This note concerns the C1q domain-containing protein from Cyanophyceae, shown as a sequence that may be a single domain of it, and an antibody Fv directed against it. Residues are numbered sequentially along each chain.

Target: MALYSDLTIPANIDPTPSNNGAITNVTVGTSSQSLIAANPNRQGFSIFNNSNRIVYLGINSSVSATSNYFARIPANGLYEWTLSSIYRGAIFAIANGTNAICQVLETTP

Starting Fv, VH and VL: VH: EVQLVESGGGLVQPGGSLRLSCAASEFTVSNYDMSWVRQAPGKGLEWVSVIYEGGFIHYADSVKGRFTISRDSSKNTLYLQMNSLRAEDTAVYYCARMNSNDEDHYWGQGTLVTVSS VL: DIQMTQPPSPLFASVGDRVTITCRASQSVYNELAWYQQKPGKAPKLLIYKATNLKSGVPSRFSGSGSETEFTLTISSLQPDDFATYYCQQLWDEPYTFGQGTKVEIK

Co-folded model of the target and the binder:
């Protein structure tokens, strides 16, 4: 313990700022569809489910209510990617009813 | 041409069961949102149930727990299993392909279900 | 549930009249409204989808207007073939409720 206590240098590595963002509205229906296109510059995203539906998120067109989803967004729910590495591929969605309006934020440098 | 043909209607006593069928032509039922709509004699239209392309299902409160919508892709047929039937279920039952974003709405001719002692 | 209200039936009209049928939703359905025509013994036929879009093959004398909670079907010059019952249906949220129908009858 004491051997390294004075050698700890504060790791003040701030992530690259997300100086740009885009907000889009996507109406999600009952068939799988693209929600966010793949973007190699993505630094973050969030999805607000502005509907009374459940919205299921996947990484390809195989997303369904029973499989291939990584998240379920309840009515008026918010999804934010929380893993340390941002996923930069496409996001697909399907809802359990029509007219699931999703508000999508995507950030870039 | 797209056609929907309902069958399986008839006379049944209260508490009884019936299964309605809707045979589709010129399209695959599992690729579209499919609905049942009913109309009591001399009355207006009442939505009953939907099965979406993605497989999600919804029912009207008046039939929830008693009716089951399903589909069979191999027979290209939509079904409505009706259990614990009541006099108020007496109606012509229509099979329909409908979606709010699309002008291609199709309805069958209807099949009459009569629930009476 | 979203309740759809149409005016009381019947609505009496003569050939050549401009006929308007209103439909009120108990809450916003945005533009997710369809209009149907039904004749006795027949299934309903779609006239208007998305509140304002005329289905292909439907005569241009039919038109739809409105949004949110107030909708109108208009027949600009009533023809003999137009005596029928007209239903609105909201397609915003389950149950996909219909109005009670408005029967257009000869005056």
């Amino acid at each position: 313990m004491a051997l390294y206590s004075d050698l700890t240098i504060p790791a003040n590595i701030d992530p690259t700022p997300s100086n740009n963002g885009a907000i889009t509205n996507v109406t999600v229906g009952t068939s799988s569809q693209s929600l966010i296109a793949a973007n190699p510059n993505r630094q973050g995203f969030s999805i607000f489910n502005n509907s009374n539906r459940i919205v299921y998120l996947g990484i390809n067109s195989s997303v369904s209510a029973t499989s291939n989803y990584f998240a379920r967004i309840p009515a008026n729910g918010l999804y934010e990617w929380t893993l340390s590495s941002i996923y930069r591929g496409a996001i697909f969605a399907i809802a359990n009813g029509t007219n699931a309006i999703c508000q999508v934020l995507e950030t870039t440098p | 041409e797209v056609q929907l043909v309902e069958s399986g209607g008839g006379l049944v006593q209260p508490g009884g069961s019936l299964r309605l069928s809707c045979a589709a032509s010129e399209f695959t039922v599992s690729n579209y949102d499919m609905s049942w709509v009913r109309q009591a004699p001399g009355k207006g239209l009442e939505w009953v149930s939907v099965i979406y392309e993605g497989g999600f299902i919804h029912y009207a409160d008046s039939v929830k727990g008693r009716f089951t919508i399903s589909r069979d892709s191999s027979k290209n047929t939509l079904y409505l299993q009706m259990n614990s039937l009541r006099a108020e279920d007496t109606a012509v039952y229509y099979c329909a392909r409908m979606n709010s974003n699309d002008e291609d709405h199709y309805w069958g001719q209807g099949t009459l279900v009569t629930v009476s002692s | 549930d979203i309740q759809m209200t149409q005016p009381p039936s019947p609505l009496f009209a003569s050939v050549g009249d401009r006929v308007t049928i209103t439909c009120r939703a108990s809450q916003s359905v945005y533009n997710e409204l369809a209009w149907y025509q039904q004749k006795p013994g027949k299934a309903p036929k779609l006239l208007i989808y998305k509140a304002t879009n005329l289905k292909s093959g439907v005569p241009s004398r039919f038109s739809g207007s409105g949004s949110e909670t107030e909708f109108t079907l208009t027949i600009s010059s009533l023809q003999p073939d137009d005596f029928a019952t007209y239903y609105c249906q909201q397609l915003w949220d389950e149950p996909y409720t219909f109005g009670q129908g408005t029967k257009v009858e000869i005056k």

Every structure and every binding outcome below was computed, and none was measured.

The first round combined VH Asp33→Gly/VL Asp93→His. The pair is predicted to improve binding, and both swaps entered the baseline. VH Asp33, in CDR-H1, had hydrogen bonded to target Thr30, whereas Gly33 made no steady contact. VL Asp93, in CDR-L3, had hydrogen bonded to target Asn52 and formed a salt bridge with target Arg53; His93 instead packed against Arg53. Nearby, VH Glu53 gained a hydrogen bond and packing on Thr30, while the backbone of VL Leu91 lost its hydrogen bond to target Asn99. On balance polar contacts were given up, so the contacts do not explain the gain, and the two swaps cannot be credited separately.

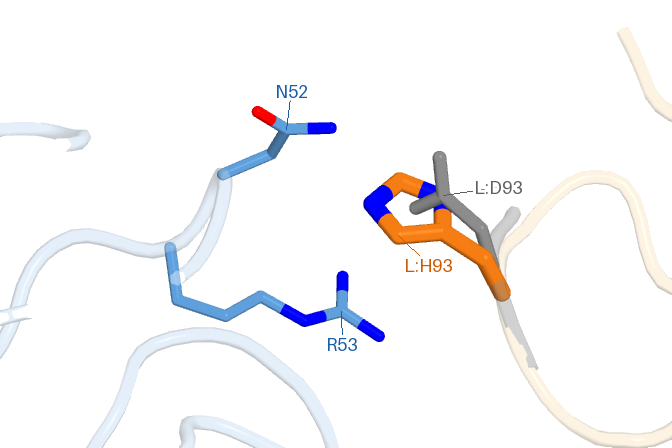
Close-up of VL Asp93→His, with the old side chain in gray, the new one in orange and target residues Asn52 and Arg53 in blue. Here and below, any dashes link polar atoms that lie close in one sampled model; the text goes by what most predictions agree on, which may be fewer bonds.

The next round changed two VL positions, Glu32→His/Trp92→Gln. Predicted binding was weaker, and the baseline stayed as it was. Glu32, in CDR-L1, had made only slight contact with target Asn99; His32 both hydrogen bonded to it and packed against it. Trp92, in CDR-L3, had packed on Asn99 and hydrogen bonded to it through its backbone, but the backbone of Gln92 bonded to target Arg53 instead. The Leu91 backbone bond to Asn99 also returned. Since position 32 gained contacts, the loss of the large aromatic side chain at 92 may have been the costlier change, though the round did not separate them.

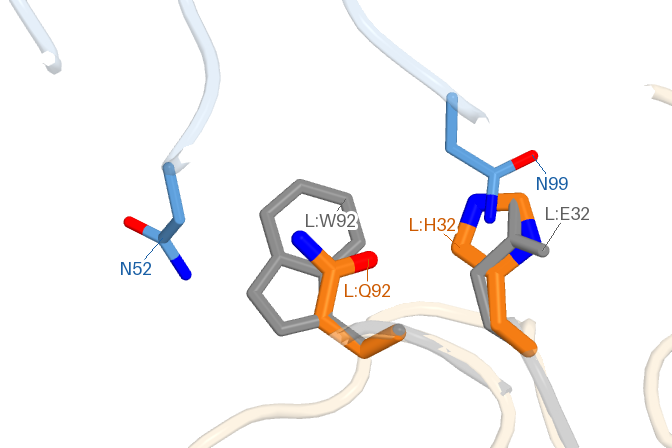
Close-up of VL Trp92→Gln and Glu32→His, with the old binder laid onto the new pose and target residues Asn52 and Asn99 drawn.

A single swap followed, VL Tyr96→Phe. It left predicted binding essentially unchanged, and Tyr96 remained in the baseline. This CDR-L3 residue had hydrogen bonded to target Thr98. Phe96 has no hydroxyl, and its contact with Thr98 was only marginal. The near-tie suggests that the lost hydrogen bond had contributed little overall.

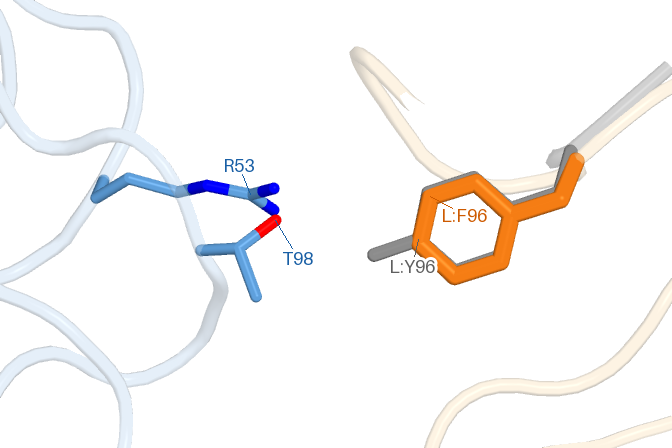
Close-up of VL Tyr96→Phe, with target residues Arg53 and Thr98 drawn.

In the following round the swaps were VH Tyr52→Asn/VL Glu32→Thr. The double variant was a far poorer predicted binder and was not kept. Tyr52, in CDR-H2, had packed against target Thr30 and Thr98, while VL Glu32 had offered little more than a glancing contact with Asn99. The variant's modelled placement was too uncertain for its new contacts to be read. Asn is smaller than Tyr and lacks the aromatic ring, which may have cost packing at position 52, but the contribution of Thr32 remains unknown.

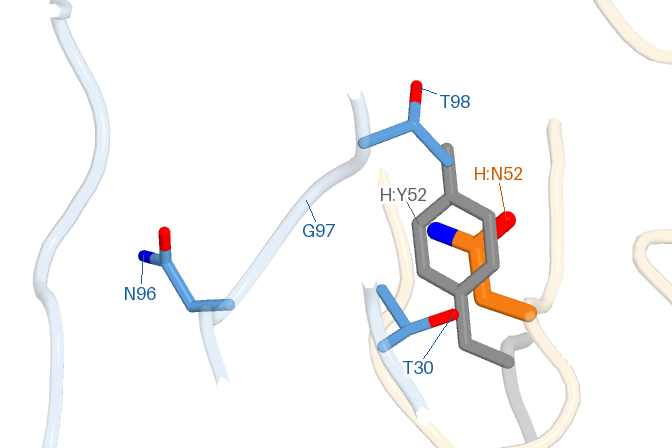
Close-up of VH Tyr52→Asn, with target residues Thr30, Asn96, Gly97 and Thr98 drawn.

VH Glu53→Gln/VL Trp92→Leu came next. This pair is predicted to impair binding severely, so the baseline did not change. VH Glu53, in CDR-H2, had hydrogen bonded to target Thr30 and Ser31 and packed on both. VL Trp92 had packed on Asn99 and bonded to it through its backbone. No reliable contacts could be assigned to either replacement. Gln removes the negative charge and Leu removes the aromatic ring; either loss, or both, could lie behind the drop.

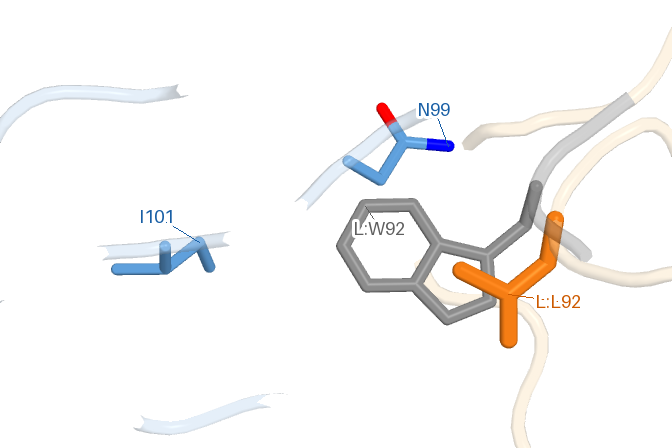
Close-up of VL Trp92→Leu, with target residues Asn99 and Ile101 drawn.

Two neighboring CDR-H2 residues then changed together, VH Tyr52→His/Glu53→His. Predicted binding was weaker, and neither swap was retained. Tyr52 had packed on target Thr30 and Thr98, and Glu53 had held Thr30 and Ser31 by hydrogen bonds and packing. The pose of the double variant was not trustworthy enough to show what the two histidines did. Losing the acidic side chain at 53 may have contributed, but the round could not divide the effect between the two positions.

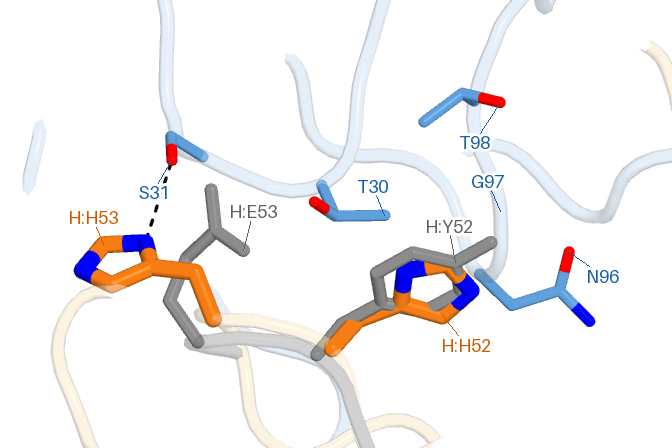
Close-up of VH Tyr52→His and Glu53→His, with target residues Thr30, Ser31, Asn96, Gly97 and Thr98 drawn.

The round after that paired VH His58→Phe/VL Trp92→Tyr. The result was a poorer predicted binder, and the baseline held. The side chain of His58, in CDR-H2, had hydrogen bonded to the backbone of target Asn96, and VL Trp92 had made its usual contacts with Asn99. Neither new residue could be placed with confidence. Phe cannot replace a side-chain hydrogen bond, which may explain part of the loss; Tyr92 kept an aromatic ring, but a smaller one.

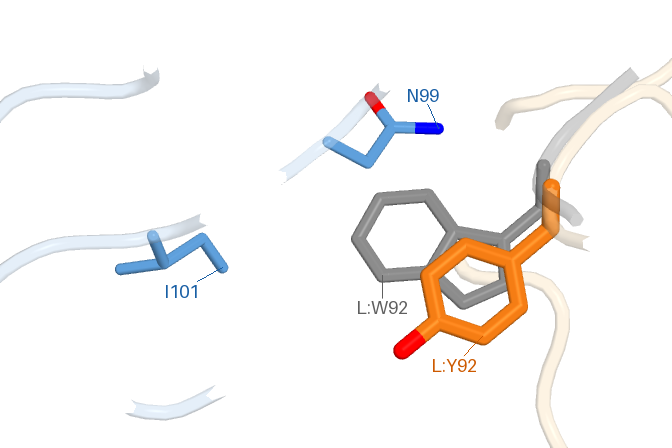
Close-up of VL Trp92→Tyr, with target residues Asn99 and Ile101 drawn.

VH Glu53→Met/VL Leu91→Asn was the next combination. Predicted binding was much weaker, and both swaps were dropped. Glu53 had again supplied hydrogen bonds and packing to target Thr30 and Ser31, while VL Leu91 had only brushed Thr98 and Asn99. The model gave no dependable view of the replacements. Met is uncharged and poorly suited to replacing the hydrogen bonds of Glu, a plausible source of the loss, although Asn91 may have added to it.

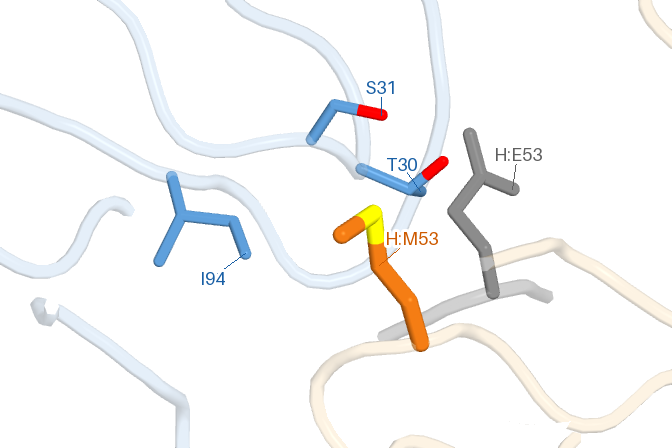
Close-up of VH Glu53→Met, with target residues Thr30, Ser31 and Ile94 drawn.

VH Gly54→Ala was tried alone. It was a better predicted binder than the baseline and replaced it. Gly54, in CDR-H2, had touched target Thr30 only lightly; Ala54 kept that light contact and added another with Ile94. The extra methyl group may have supplied a little nonpolar contact beside Ile94, though such small changes explain the gain only in part.

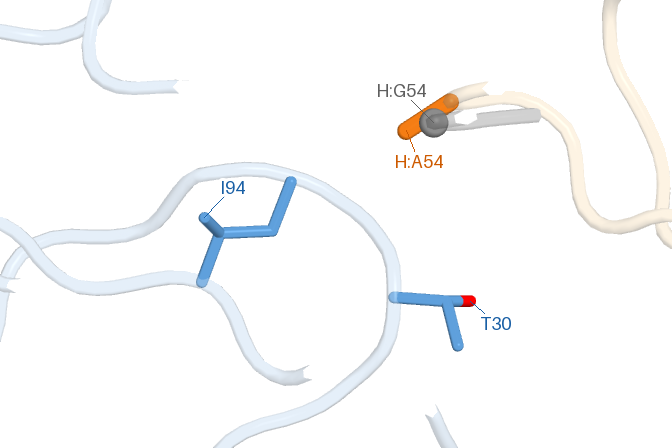
Close-up of VH Gly54→Ala, with target residues Thr30 and Ile94 drawn.

With Ala54 in place, the next round made VH His58→Phe/VL His93→Asp, the second swap restoring the starting residue. Predicted binding was far weaker, and the baseline was left alone. His58 had hydrogen bonded through its side chain to the Asn96 backbone, and VL His93 had packed on target Arg53. The variant's contacts could not be resolved. As in the earlier round with Phe58, the lost hydrogen-bonding side chain is a reasonable suspect, but the return of Asp93 may also have mattered.

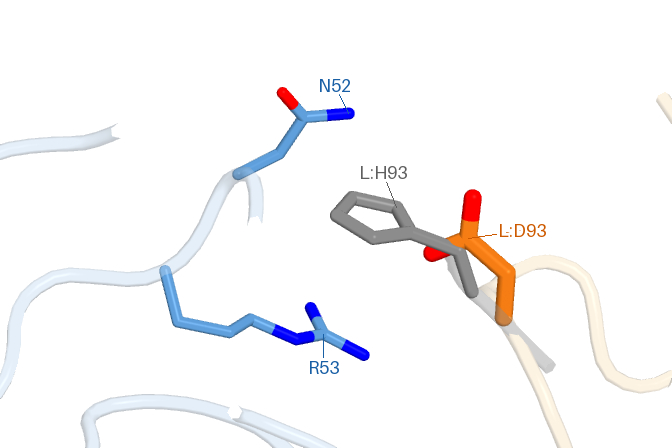
Close-up of VL His93→Asp, with target residues Asn52 and Arg53 drawn.

VH Tyr52→Lys/VL Glu94→Phe followed. The pair is predicted to impair binding by a wide margin, and it was discarded. Tyr52 had packed on target Thr30, Gly97 and Thr98, and VL Glu94, in CDR-L3, had formed a salt bridge with target Arg53. What the new residues contacted was left unclear by an unreliable pose. Phe carries no charge with which to answer Arg53, so the lost salt bridge may have been costly, alongside any effect of Lys52.

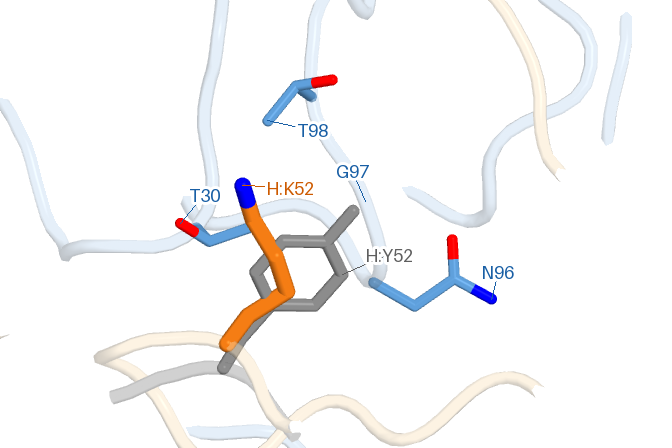
Close-up of VH Tyr52→Lys, with the variant laid onto the earlier design's pose and target residues Thr30, Asn96, Gly97 and Thr98 drawn.

Two swaps seen before, in other company, were then joined: VH Tyr52→His/VL Tyr96→Phe. Together they are predicted to improve binding, and both entered the baseline. His52 hydrogen bonded to target Thr30 and packed on it, giving up Tyr52's packing on Gly97 and Thr98. Phe96 packed on Thr98 where Tyr96 had hydrogen bonded to it. Elsewhere in VL, Tyr30 gained packing on target Ile101, the Trp92 backbone bonded to Thr98, and the His93 side chain bonded to the Thr98 backbone. VH Glu53 lost its contacts with Thr30. The added VL contacts may account for the gain, but the pair must share the credit.

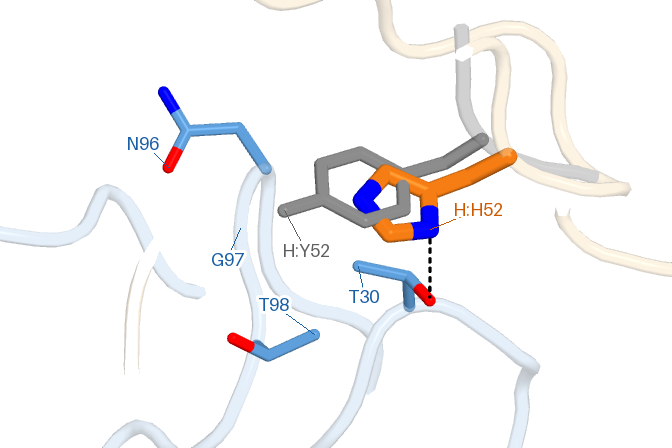
Close-up of VH Tyr52→His, with target residues Thr30, Asn96, Gly97 and Thr98 drawn.

VH Phe56→Trp/VL His93→Trp came next. The variant was a far poorer predicted binder, leaving the baseline intact. Phe56, in CDR-H2, had packed on target Ala65, Ile94, Ala95 and Asn96. VL His93 had packed on Arg53 and Asn99, and its side chain had hydrogen bonded to the backbones of Thr98 and Asn99. The tryptophans had no settled placement in the model. Trp is bulkier than either original residue, so crowding is possible at one site or both.

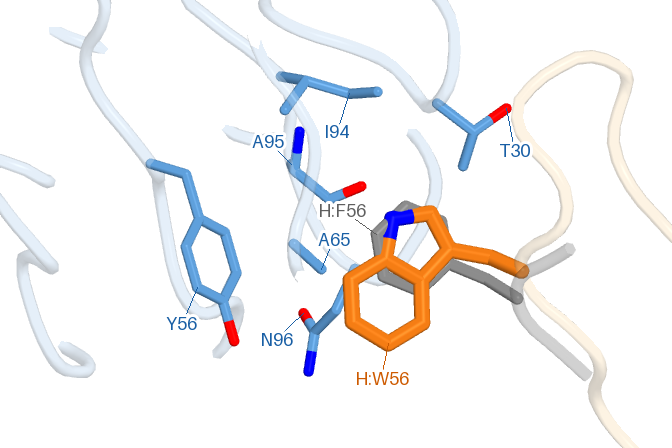
Close-up of VH Phe56→Trp, with target residues Thr30, Tyr56, Ala65, Ile94, Ala95 and Asn96 drawn.

In the next round both swaps lay in VL, Tyr30→Glu/Phe96→Tyr. Predicted binding was weaker, and the baseline kept Tyr30 and Phe96. Tyr30, in CDR-L1, had packed on target Ile101, but Glu30 made no steady contact. Tyr96 regained the hydrogen bond to Thr98 in place of Phe96's packing. VL Glu32 gained a hydrogen bond to Asn99, while Glu94 lost its packing on Thr98. A charged Glu is a poor match for nonpolar Ile101, which may explain the decline better than the change at 96.

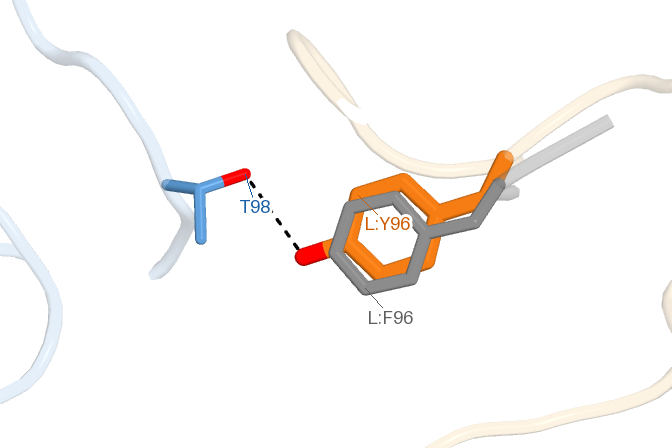
Close-up of VL Phe96→Tyr, with target residue Thr98 drawn.

The last round made VH His52→Lys/VL Glu94→Thr. The pair was predicted to bind far more weakly, and it was rejected. His52 had hydrogen bonded to target Thr30 and packed on it. VL Glu94 had formed a salt bridge with Arg53, packed on Gly97 and Thr98, and hydrogen bonded to both the backbone and the side chain of Thr98. The replacements' own contacts could not be established. Thr is smaller and uncharged, so it cannot keep the salt bridge; that loss probably mattered, though Lys52 may have contributed.

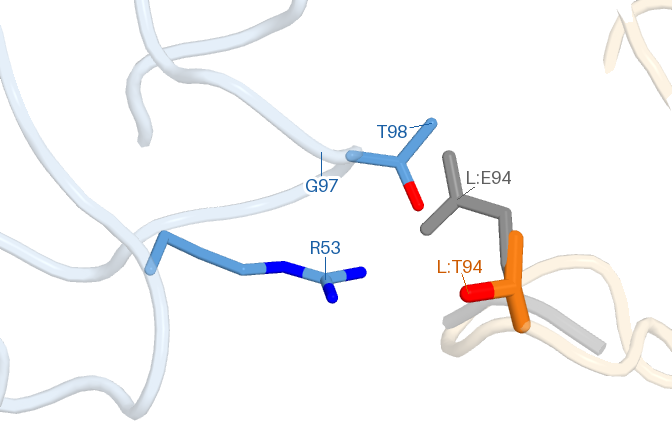
Close-up of VL Glu94→Thr, with the variant laid onto the earlier design's pose and target residues Arg53, Gly97 and Thr98 drawn.

The best design was therefore the baseline formed by VH Asp33→Gly, Tyr52→His and Gly54→Ala with VL Asp93→His and Tyr96→Phe. It is a far better predicted binder than the starting Fv, although its modelled interface is only moderately confident.

Final Fv, VH and VL: VH: EVQLVESGGGLVQPGGSLRLSCAASEFTVSNYGMSWVRQAPGKGLEWVSVIHEAGFIHYADSVKGRFTISRDSSKNTLYLQMNSLRAEDTAVYYCARMNSNDEDHYWGQGTLVTVSS VL: DIQMTQPPSPLFASVGDRVTITCRASQSVYNELAWYQQKPGKAPKLLIYKATNLKSGVPSRFSGSGSETEFTLTISSLQPDDFATYYCQQLWHEPFTFGQGTKVEIK

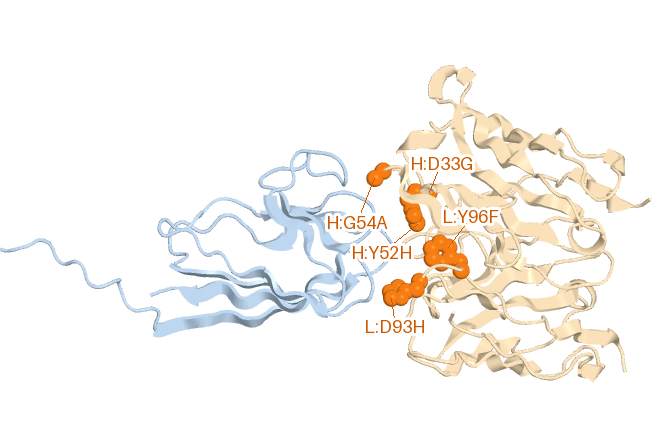
The whole final complex, with the target in pale blue, the binder in pale orange and the side chains that differ from the start as orange spheres.

For this target, the predictions favored a CDR-H2 that combines polar and nonpolar side chains. Acidic Glu at VH 53 suited Thr30 and Ser31; Gln, His and Met all accompanied losses. His at VH 58 reached the Asn96 backbone, and Phe there fell twice. Phe at VH 56 covered Ala65, Ile94 and Ala95, while Trp came with a large loss. At VH 52 an aromatic side chain, Tyr or His, was favored over Asn or Lys. Ala at VH 54 is the one gain traced to a single swap.

In VL, the predictions favored Glu at 94 to pair with Arg53, an aromatic Tyr at 30 against Ile101, and Trp at 92, where Gln, Leu and Tyr all accompanied weaker predicted binding. His at 93 looked preferable to Asp or Trp. Phe and Tyr at 96 were nearly interchangeable when compared alone. Most of these lessons rest on paired swaps and remain provisional, especially at VL 32 and 91, where the partner swap could explain the losses. The changes to avoid first are those that remove the acids at VH 53 or VL 94, replace VH His58 with a side chain that cannot hydrogen bond, or put a charge against Ile101.